Substitutions in a nanobody directed at a Photorhabdus fascin domain-containing protein

The target was a fascin domain-containing protein from Photorhabdus, with the sequence: MALSEHTIALMADNGLYLSRFSQGKINYIQAGRYTLGTSSRYVMTLFDAYTIALRADNGLYLSRVARPGGNYIEAATLEVDASSTFTVEDVDDNVIALKADNGKYLTRLSIKGINYIKPDKTNMDGFCHFRLITLLE

The starting nanobody, numbered sequentially along its chain, was: QVQLQESGGGLVQAGGSLRLSCVASGRPFSSFNFVWFRQAPGKERKFVAAILGSSPFYAESVKGRFTISRDNAKNTVHLQMNSLKPEDTAVYYCHSASGREREEYWGKGTQVTVSS

Folding the sequences together gives this model.
Amino acid sequence: MALSEHTIALMADNGLYLSRFSQGKINYIQAGRYTLGTSSRYVMTLFDAYTIALRADNGLYLSRVARPGGNYIEAATLEVDASSTFTVEDVDDNVIALKADNGKYLTRLSIKGINYIKPDKTNMDGFCHFRLITLLE
Amino acid sequence: QVQLQESGGGLVQAGGSLRLSCVASGRPFSSFNFVWFRQAPGKERKFVAAILGSSPFYAESVKGRFTISRDNAKNTVHLQMNSLKPEDTAVYYCHSASGREREEYWGKGTQVTVSS
């Protein structure tokens, strides 16, 4: 039961936008673009004061997905479910952290030079900080 | 004892302005998000505006007319309502919640009446 929808972008601690990157059929979310393009825009659904979902430019929701190398955040689900809802915690002016359904914070993690977003941090730190930018629709 | 208290409601002519305040007391609320809802008689409670940390969000029906803001030093959230219309008539409720603290609170509401 949605309260509202808004178009946003999220910027990670490295100054790059969270963006959808396709690798075959997998749509990873990576802190990897310097400029705001369509793959860096999300429709945020607000369900209550701290619960959101994020729909990427491919029409799929950002979700926790288990892979052999651990959990990733991917644009992967057509409908909102527990894996695609996040708890918003305030960090600083226009800076938030997001907690996934596994109780862990979304964090930037560099693997072989690629800055993935993964739901892997139990204790919040600077790699979990995202600047929330409200965009015109 | 944690409390949210709304104020600033009243009777105003269409086209006028009101400024609602929601004062939170009983604990610090800096980590909390705030939402304004409104409820007209016989209707369901509707979202008006939210402030997630310092980031404001608005229902489409109020964009450009209403502004939500917060003053953490005073544990207060404001809703500046401009260009008021009769359809804005409702009881306005302040809601505050934190996913970190896993707590939520509701105020008792303040009446806003907009006459034509």
């Amino acid at each position: 039961m949605a309260l509202s929808e808004h178009t946003i972008a999220l910027m990670a601690d490295n100054g790059l936008y969270l963006s959808r990157f396709s690798q075959g059929k997998i749509n990873y979310i990576q802190a990897g673009r310097y400029t705001l393009g369509t793959s860096s825009r999300y429709v945020m659904t607000l369900f209550d004061a701290y619960t959101i979902a994020l729909r990427a430019d491919n029409g799929l929701y950002l979700s926790r997905v288990a892979r052999p190398g651990g959990n990733y955040i991917e644009a992967a689900t057509l409908e909102v479910d527990a894996s695609s809802t996040f708890t918003v915690e305030d960090v600083d002016d226009n800076v938030i952290a997001l907690k996934a359904d596994n109780g862990k914070y979304l964090t930037r993690l560099s693997i072989k030079g690629i800055n993935y977003i993964k739901p892997d941090k139990t204790n919040m730190d600077g790699f979990c900080h995202f600047r929330l930018i409200t965009l015109l629709e | 004892q944690v409390q949210l208290q709304e104020s600033g409601g009243g009777l105003v002519q269409a086209g006028g302005s009101l400024r609602l305040s929601c004062v939170a007391s009983g604990r610090p609320f800096s980590s909390f998000n705030f939402v304004w809802f409104r409820q007209a008689p016989g209707k369901e409670r509707k979202f008006v505006a939210a402030i997630l940390g310092s980031s404001p969000f608005y229902a489409e029906s109020v964009k450009g007319r209403f502004t939500i803001s917060r003053d953490n030093a005073k544990n207060t959230v404001h809703l500046q309502m401009n260009s008021l219309k009769p359809e804005d008539t409702a009881v306005y409720y302040c809601h505050s919640a934190s996913g970190r603290e896993r707590e939520e609170y509701w105020g008792k509401g303040t009446q806003v009446t907009v006459s034509s």

All structures and binding effects described here were predicted by computation, and none was measured in a laboratory.

The first variant, S30V/G53D/S55R/R100S, was predicted to bind much more weakly than the starting nanobody, which remained the parent sequence. No reliable binding geometry emerged. In the parent, Arg100 of CDR3 formed a salt bridge with target Glu89 and a hydrogen bond to the Asp90 backbone, while Ser55 of CDR2 hydrogen-bonded to target Asn94. Serine could not replace the arginine's charge or reach, and G53D put an acid near target Asp90, but no single substitution could be blamed.

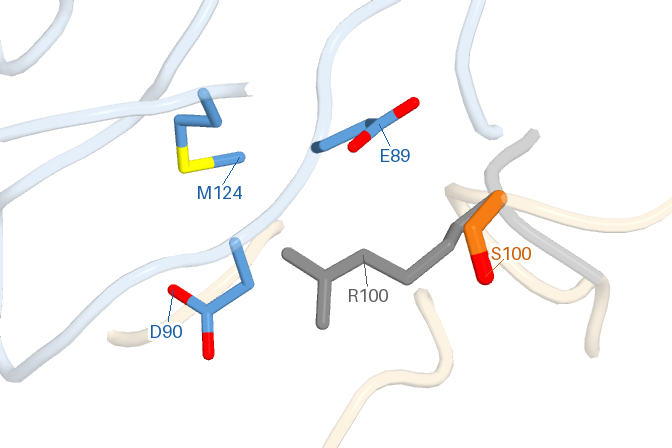
R100S laid onto the parent's pose near target Glu89, Asp90 and Met124, with the old side chain gray, the new one orange and target residues blue. Each close-up shows one of several predicted models, with close polar atoms joined by dashes; a bond that most other predictions lack is treated as absent in the text.

N33L/F57N/G99S/R100S was also predicted to bind far more weakly, and its placement on the target was uncertain. Besides removing Arg100, it took away the side chain with which Asn33 of CDR1 hydrogen-bonded to the target's Ala49 backbone. It also put a small amide in place of Phe57, which had rested against target His6, Met44 and Leu132. Any of these losses could have contributed.

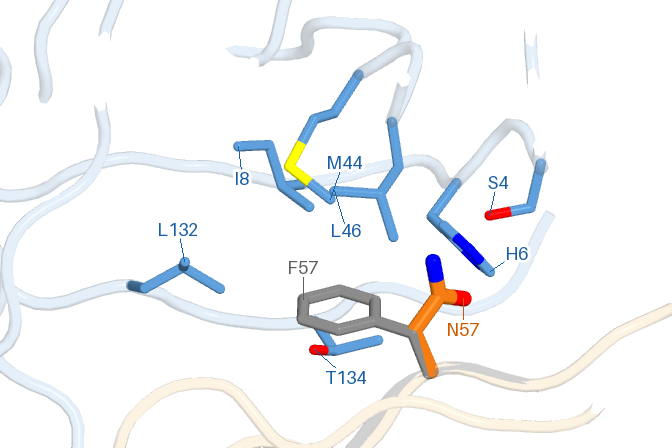
F57N laid onto the parent's pose, with target residues including His6, Met44 and Leu132.

The CDR3 substitution A97V gave a variant predicted to bind much more weakly. Ala97 had lain against target Tyr50; valine kept that contact and added Asp48. Elsewhere, binder Leu52 gained contact with target Ala49 and Arg102 hydrogen-bonded to target Thr51, but Arg100 lost its hold on both Glu89 and the Asp90 backbone. The branched side chain may have shifted the loop, trading an important anchor for less useful contacts.

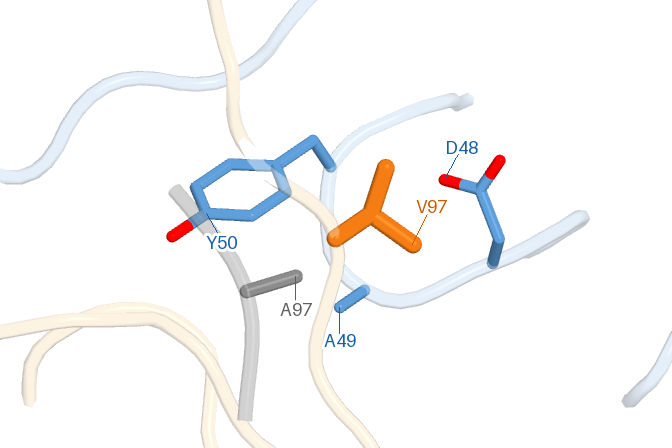
A97V beside target Asp48, Ala49 and Tyr50.

With F57S in CDR2, the nanobody was predicted to bind far more weakly and could not be placed with confidence. Serine was too short and polar to cover His6, Met44 and Leu132 of the target as the phenyl ring had. Because this substitution came alone, it suggested that covering this largely nonpolar patch mattered greatly.

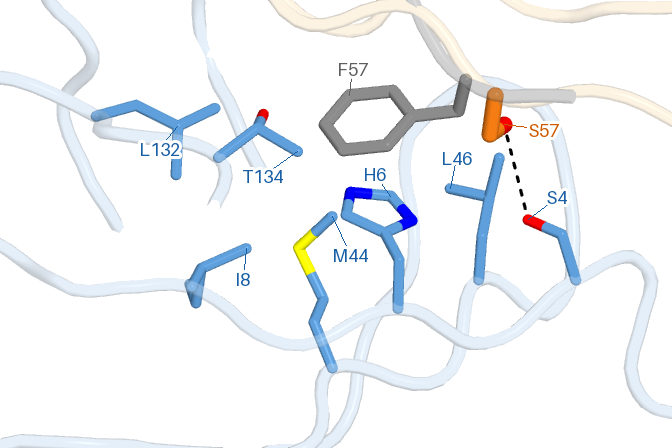
F57S among target residues including His6, Met44, Leu46 and Leu132.

The S98M variant was predicted to bind much more weakly. Like serine, methionine at this CDR3 position only grazed target Tyr50. Binder Arg102 gained a salt bridge to target Asp48 and a hydrogen bond to Thr51, and a close approach between binder Glu60 and target Glu137 disappeared. However, Arg100 lost its packing and salt bridge with target Glu89. As with A97V, new Arg102 contacts apparently did not compensate for disturbing Arg100.

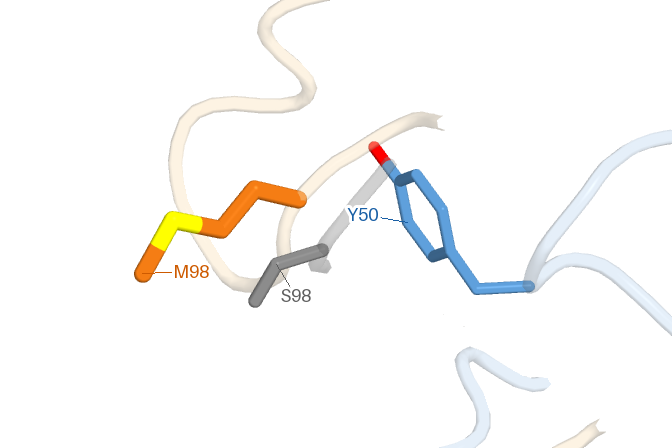
S98M beside target Tyr50.

The CDR2 variant G53Q/S55T/F57L/Y58L was predicted to bind more tightly and became the parent sequence. Gln53 lay against target Asp90, which glycine had scarcely reached. Thr55 kept the hydrogen bond to target Asn94 and, with its extra methyl group, also met Leu132. Leu57 no longer reached Leu132 but still covered His6 and Met44, while position 58 remained at the fringe of target His6. The potentially repulsive pairing of binder Glu60 with target Glu137 was gone as well. The nonpolar patch thus stayed covered without an aromatic ring, although the gain could not be assigned to any one substitution.

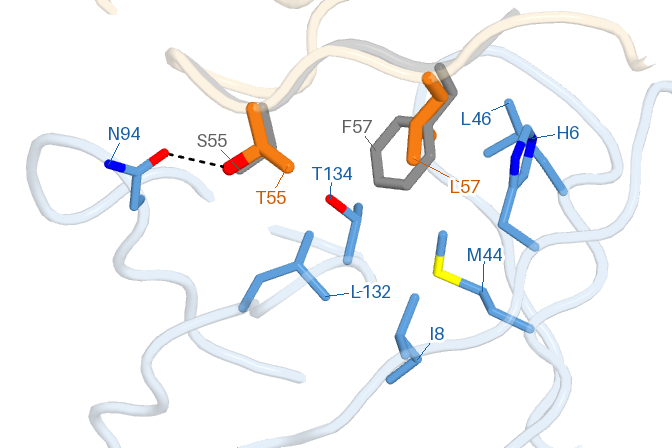
F57L and S55T with target residues including His6, Met44, Asn94 and Leu132.

Adding S54G in CDR2 produced a variant predicted to bind more tightly, and it was carried forward. Ser54 had contacted target Asp93 and hydrogen-bonded to Asn94, including its backbone; glycine touched both only lightly. Meanwhile, binder Leu52 settled against target Leu46. A hydrogen bond at an interface must repay the cost of stripping water from its partners, and those of the serine may not have done so.

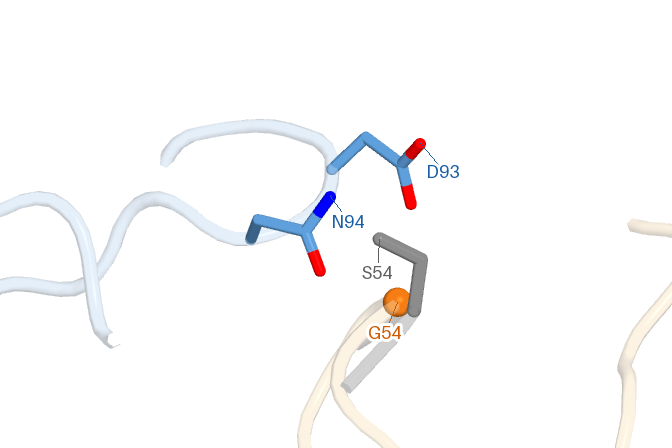
S54G beside target Asp93 and Asn94.

L57I/A97V/S98Y/G99N was predicted to bind far more weakly than this new parent, with no dependable model of the complex. It changed the shape of the side chain covering target His6 and Met44 and enlarged three consecutive CDR3 residues near target Tyr50. A97V had already been unfavorable alone, so crowding in CDR3 was a plausible cause, and the effect of Ile57 remained unknown.

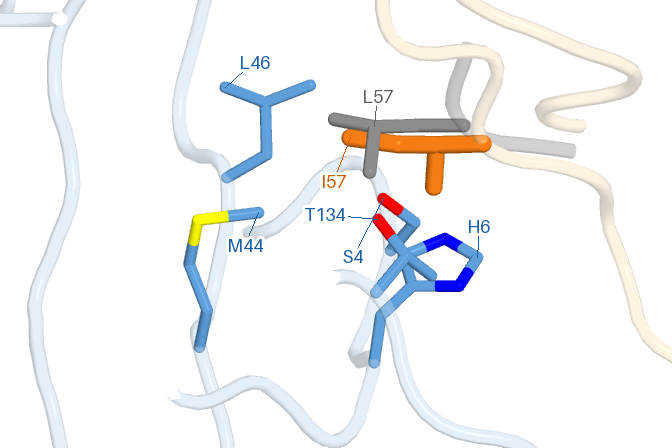
L57I with target Ser4, His6, Met44, Leu46 and Thr134.

The G54L variant was predicted to bind about as tightly as the parent, and glycine was retained. Where glycine had made only light contact, Leu54 leaned on target Asp93 and formed a main-chain hydrogen bond with it, while binder Leu52 lost contact with target Leu46. These changes may have offset each other. Position 54 evidently had room for a large side chain, so small size alone did not explain the benefit of glycine.

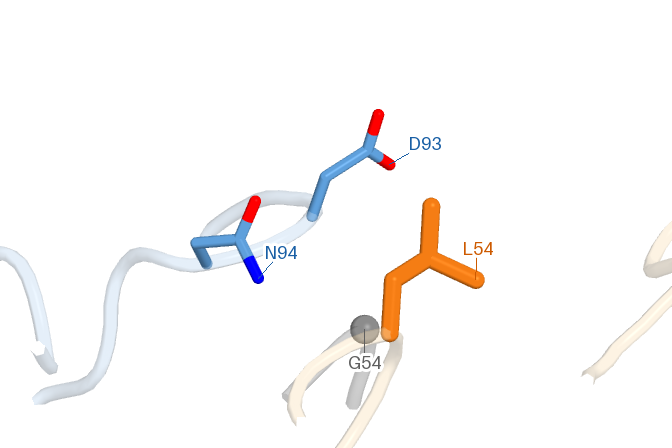
G54L beside target Asp93 and Asn94.

With G54T, the nanobody was predicted to bind more weakly. Threonine restored the serine-like contact with target Asp93 and hydrogen bonding to Asn94, and binder Leu52 again lost target Leu46. That loss had also occurred with leucine, so it was unlikely to be the whole explanation. Both hydroxyl-bearing residues ranked below glycine, suggesting that a hydroxyl here cost more in desolvation or loop geometry than its hydrogen bonds returned.

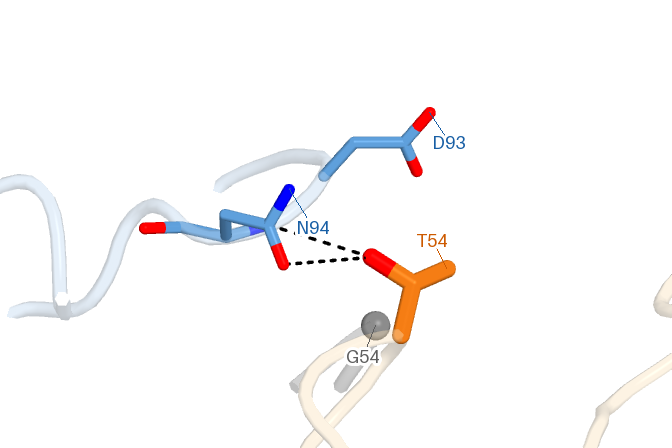
G54T beside target Asp93 and Asn94.

N33Q lengthened a CDR1 side chain by one methylene group, and the variant was predicted to bind much more weakly. Glutamine still touched target Ala49 but lacked the hydrogen bond that asparagine had made to its backbone. Binder Gln53 gained a main-chain hydrogen bond with target Asn94, while Leu52 lost contact with Leu46. A backbone partner has little freedom to move, so the amide probably needed the shorter reach of asparagine.

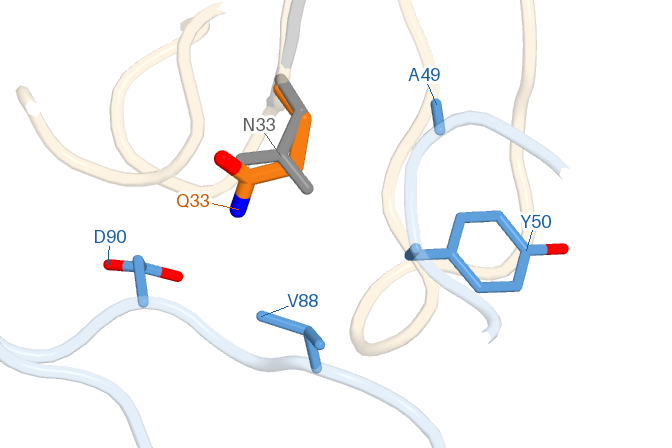
N33Q with target Ala49, Tyr50, Val88 and Asp90.

The nearby CDR1 substitution V35Q left the nanobody predicted to bind far more weakly, and no convincing bound arrangement was found. Val35 had sat against the methyl group of target Ala49. A longer, polar side chain may have crowded this close nonpolar contact or buried an amide without a partner.

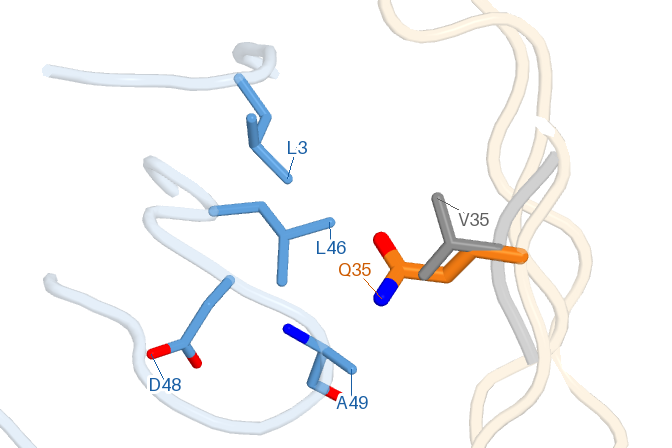
V35Q laid onto the parent's pose near target Leu3, Leu46, Asp48 and Ala49.

The L52I variant was predicted to bind more tightly and became the parent sequence. Leucine at this CDR2 position had contacted target Leu46, whereas isoleucine met Leu132 instead, and binder Arg102 came to lie against target Tyr50. The two isomers have the same size and similar hydrophobicity, so the gain probably reflected a better fit of the branched shape, perhaps helped by the CDR3 adjustment.

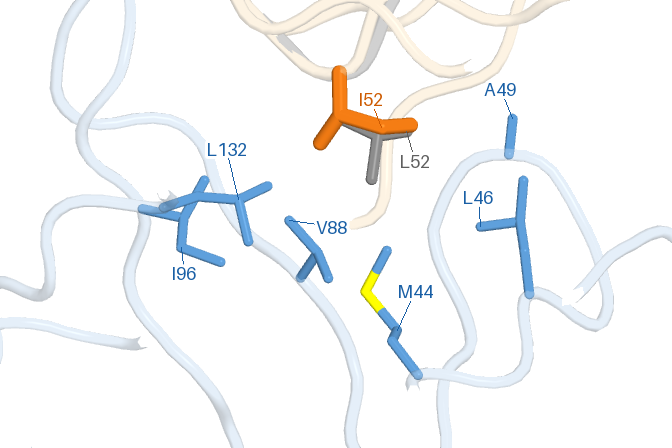
L52I among target residues including Met44, Leu46, Ile96 and Leu132.

With S30P in CDR1, the nanobody was predicted to bind more weakly. Serine and proline alike had only marginal contact with target Asp90, so the contacts did not explain the result. Proline may have restricted the loop's backbone unfavorably.

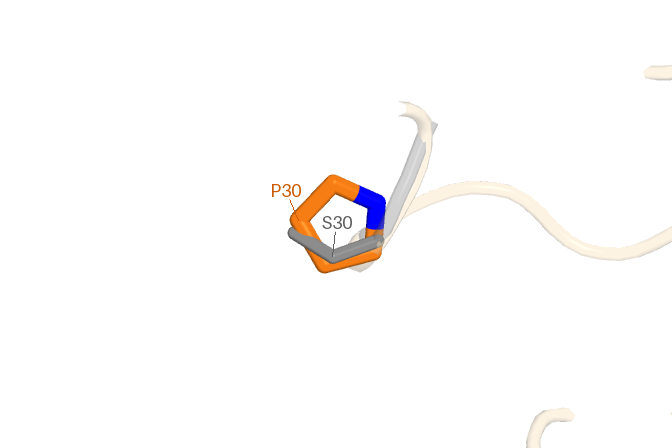
S30P, with no target residue close enough to be drawn.

S31G/N33S/S98P/R100T was predicted to bind much more weakly, and its position on the target could not be resolved. In the parent, Ser31 contacted target Asp90, Asn33 hydrogen-bonded to the Ala49 backbone, and Arg100 formed salt bridges with both Glu89 and Asp90. The variant shortened or removed all of these side chains and introduced a proline into CDR3, so the individual effects could not be separated.

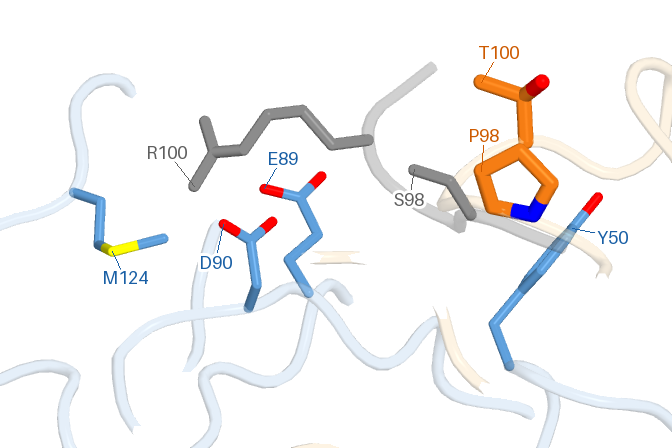
R100T and S98P laid onto the parent's pose near target Tyr50, Glu89, Asp90 and Met124.

The best design overall carried L52I/G53Q/S54G/S55T/F57L/Y58L, all in CDR2. It had a confidently modelled interface and was predicted to bind much more tightly than the starting nanobody. Its sequence was: QVQLQESGGGLVQAGGSLRLSCVASGRPFSSFNFVWFRQAPGKERKFVAAIIQGTPLLAESVKGRFTISRDNAKNTVHLQMNSLKPEDTAVYYCHSASGREREEYWGKGTQVTVSS

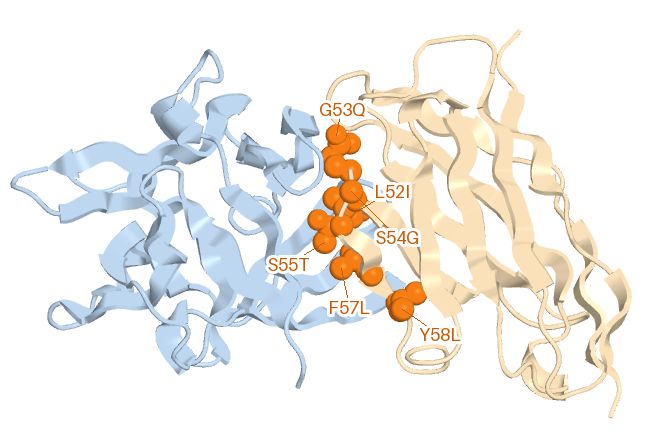
The final complex, with the target pale blue, the binder pale orange and side chains that differ from the start as orange spheres.

Taken together, the predictions favored nonpolar cover for the target's strands, with polar contacts placed precisely around it. Binder Ile52 and Thr55 met target Leu132, and Leu57 covered His6 and Met44. Framework Phe37 and Phe47, which were never varied, lay against target Leu3, with Phe47 also reaching Ser4 and Leu46. At target Ala49, the preferred partners were the short amide of Asn33 and the compact, nonpolar Val35.

On the acidic side, the predictions favored keeping the long, positive Arg100 paired with target Glu89 and Asp90, though it was never replaced alone. Ser31 and Gln53 also contacted Asp90, while Ala97 and Arg102 met target Tyr50. Thr55 hydrogen-bonded to target Asn94, and in the final model Gly54 used its backbone to bond with both Asp93 and Asn94; leucine had done about as well there. The predictions disfavored serine or threonine at binder position 54, serine at 57, glutamine at 33 or 35, proline at 30, and larger residues at 97 or 98 that disturbed the Arg100 salt bridge.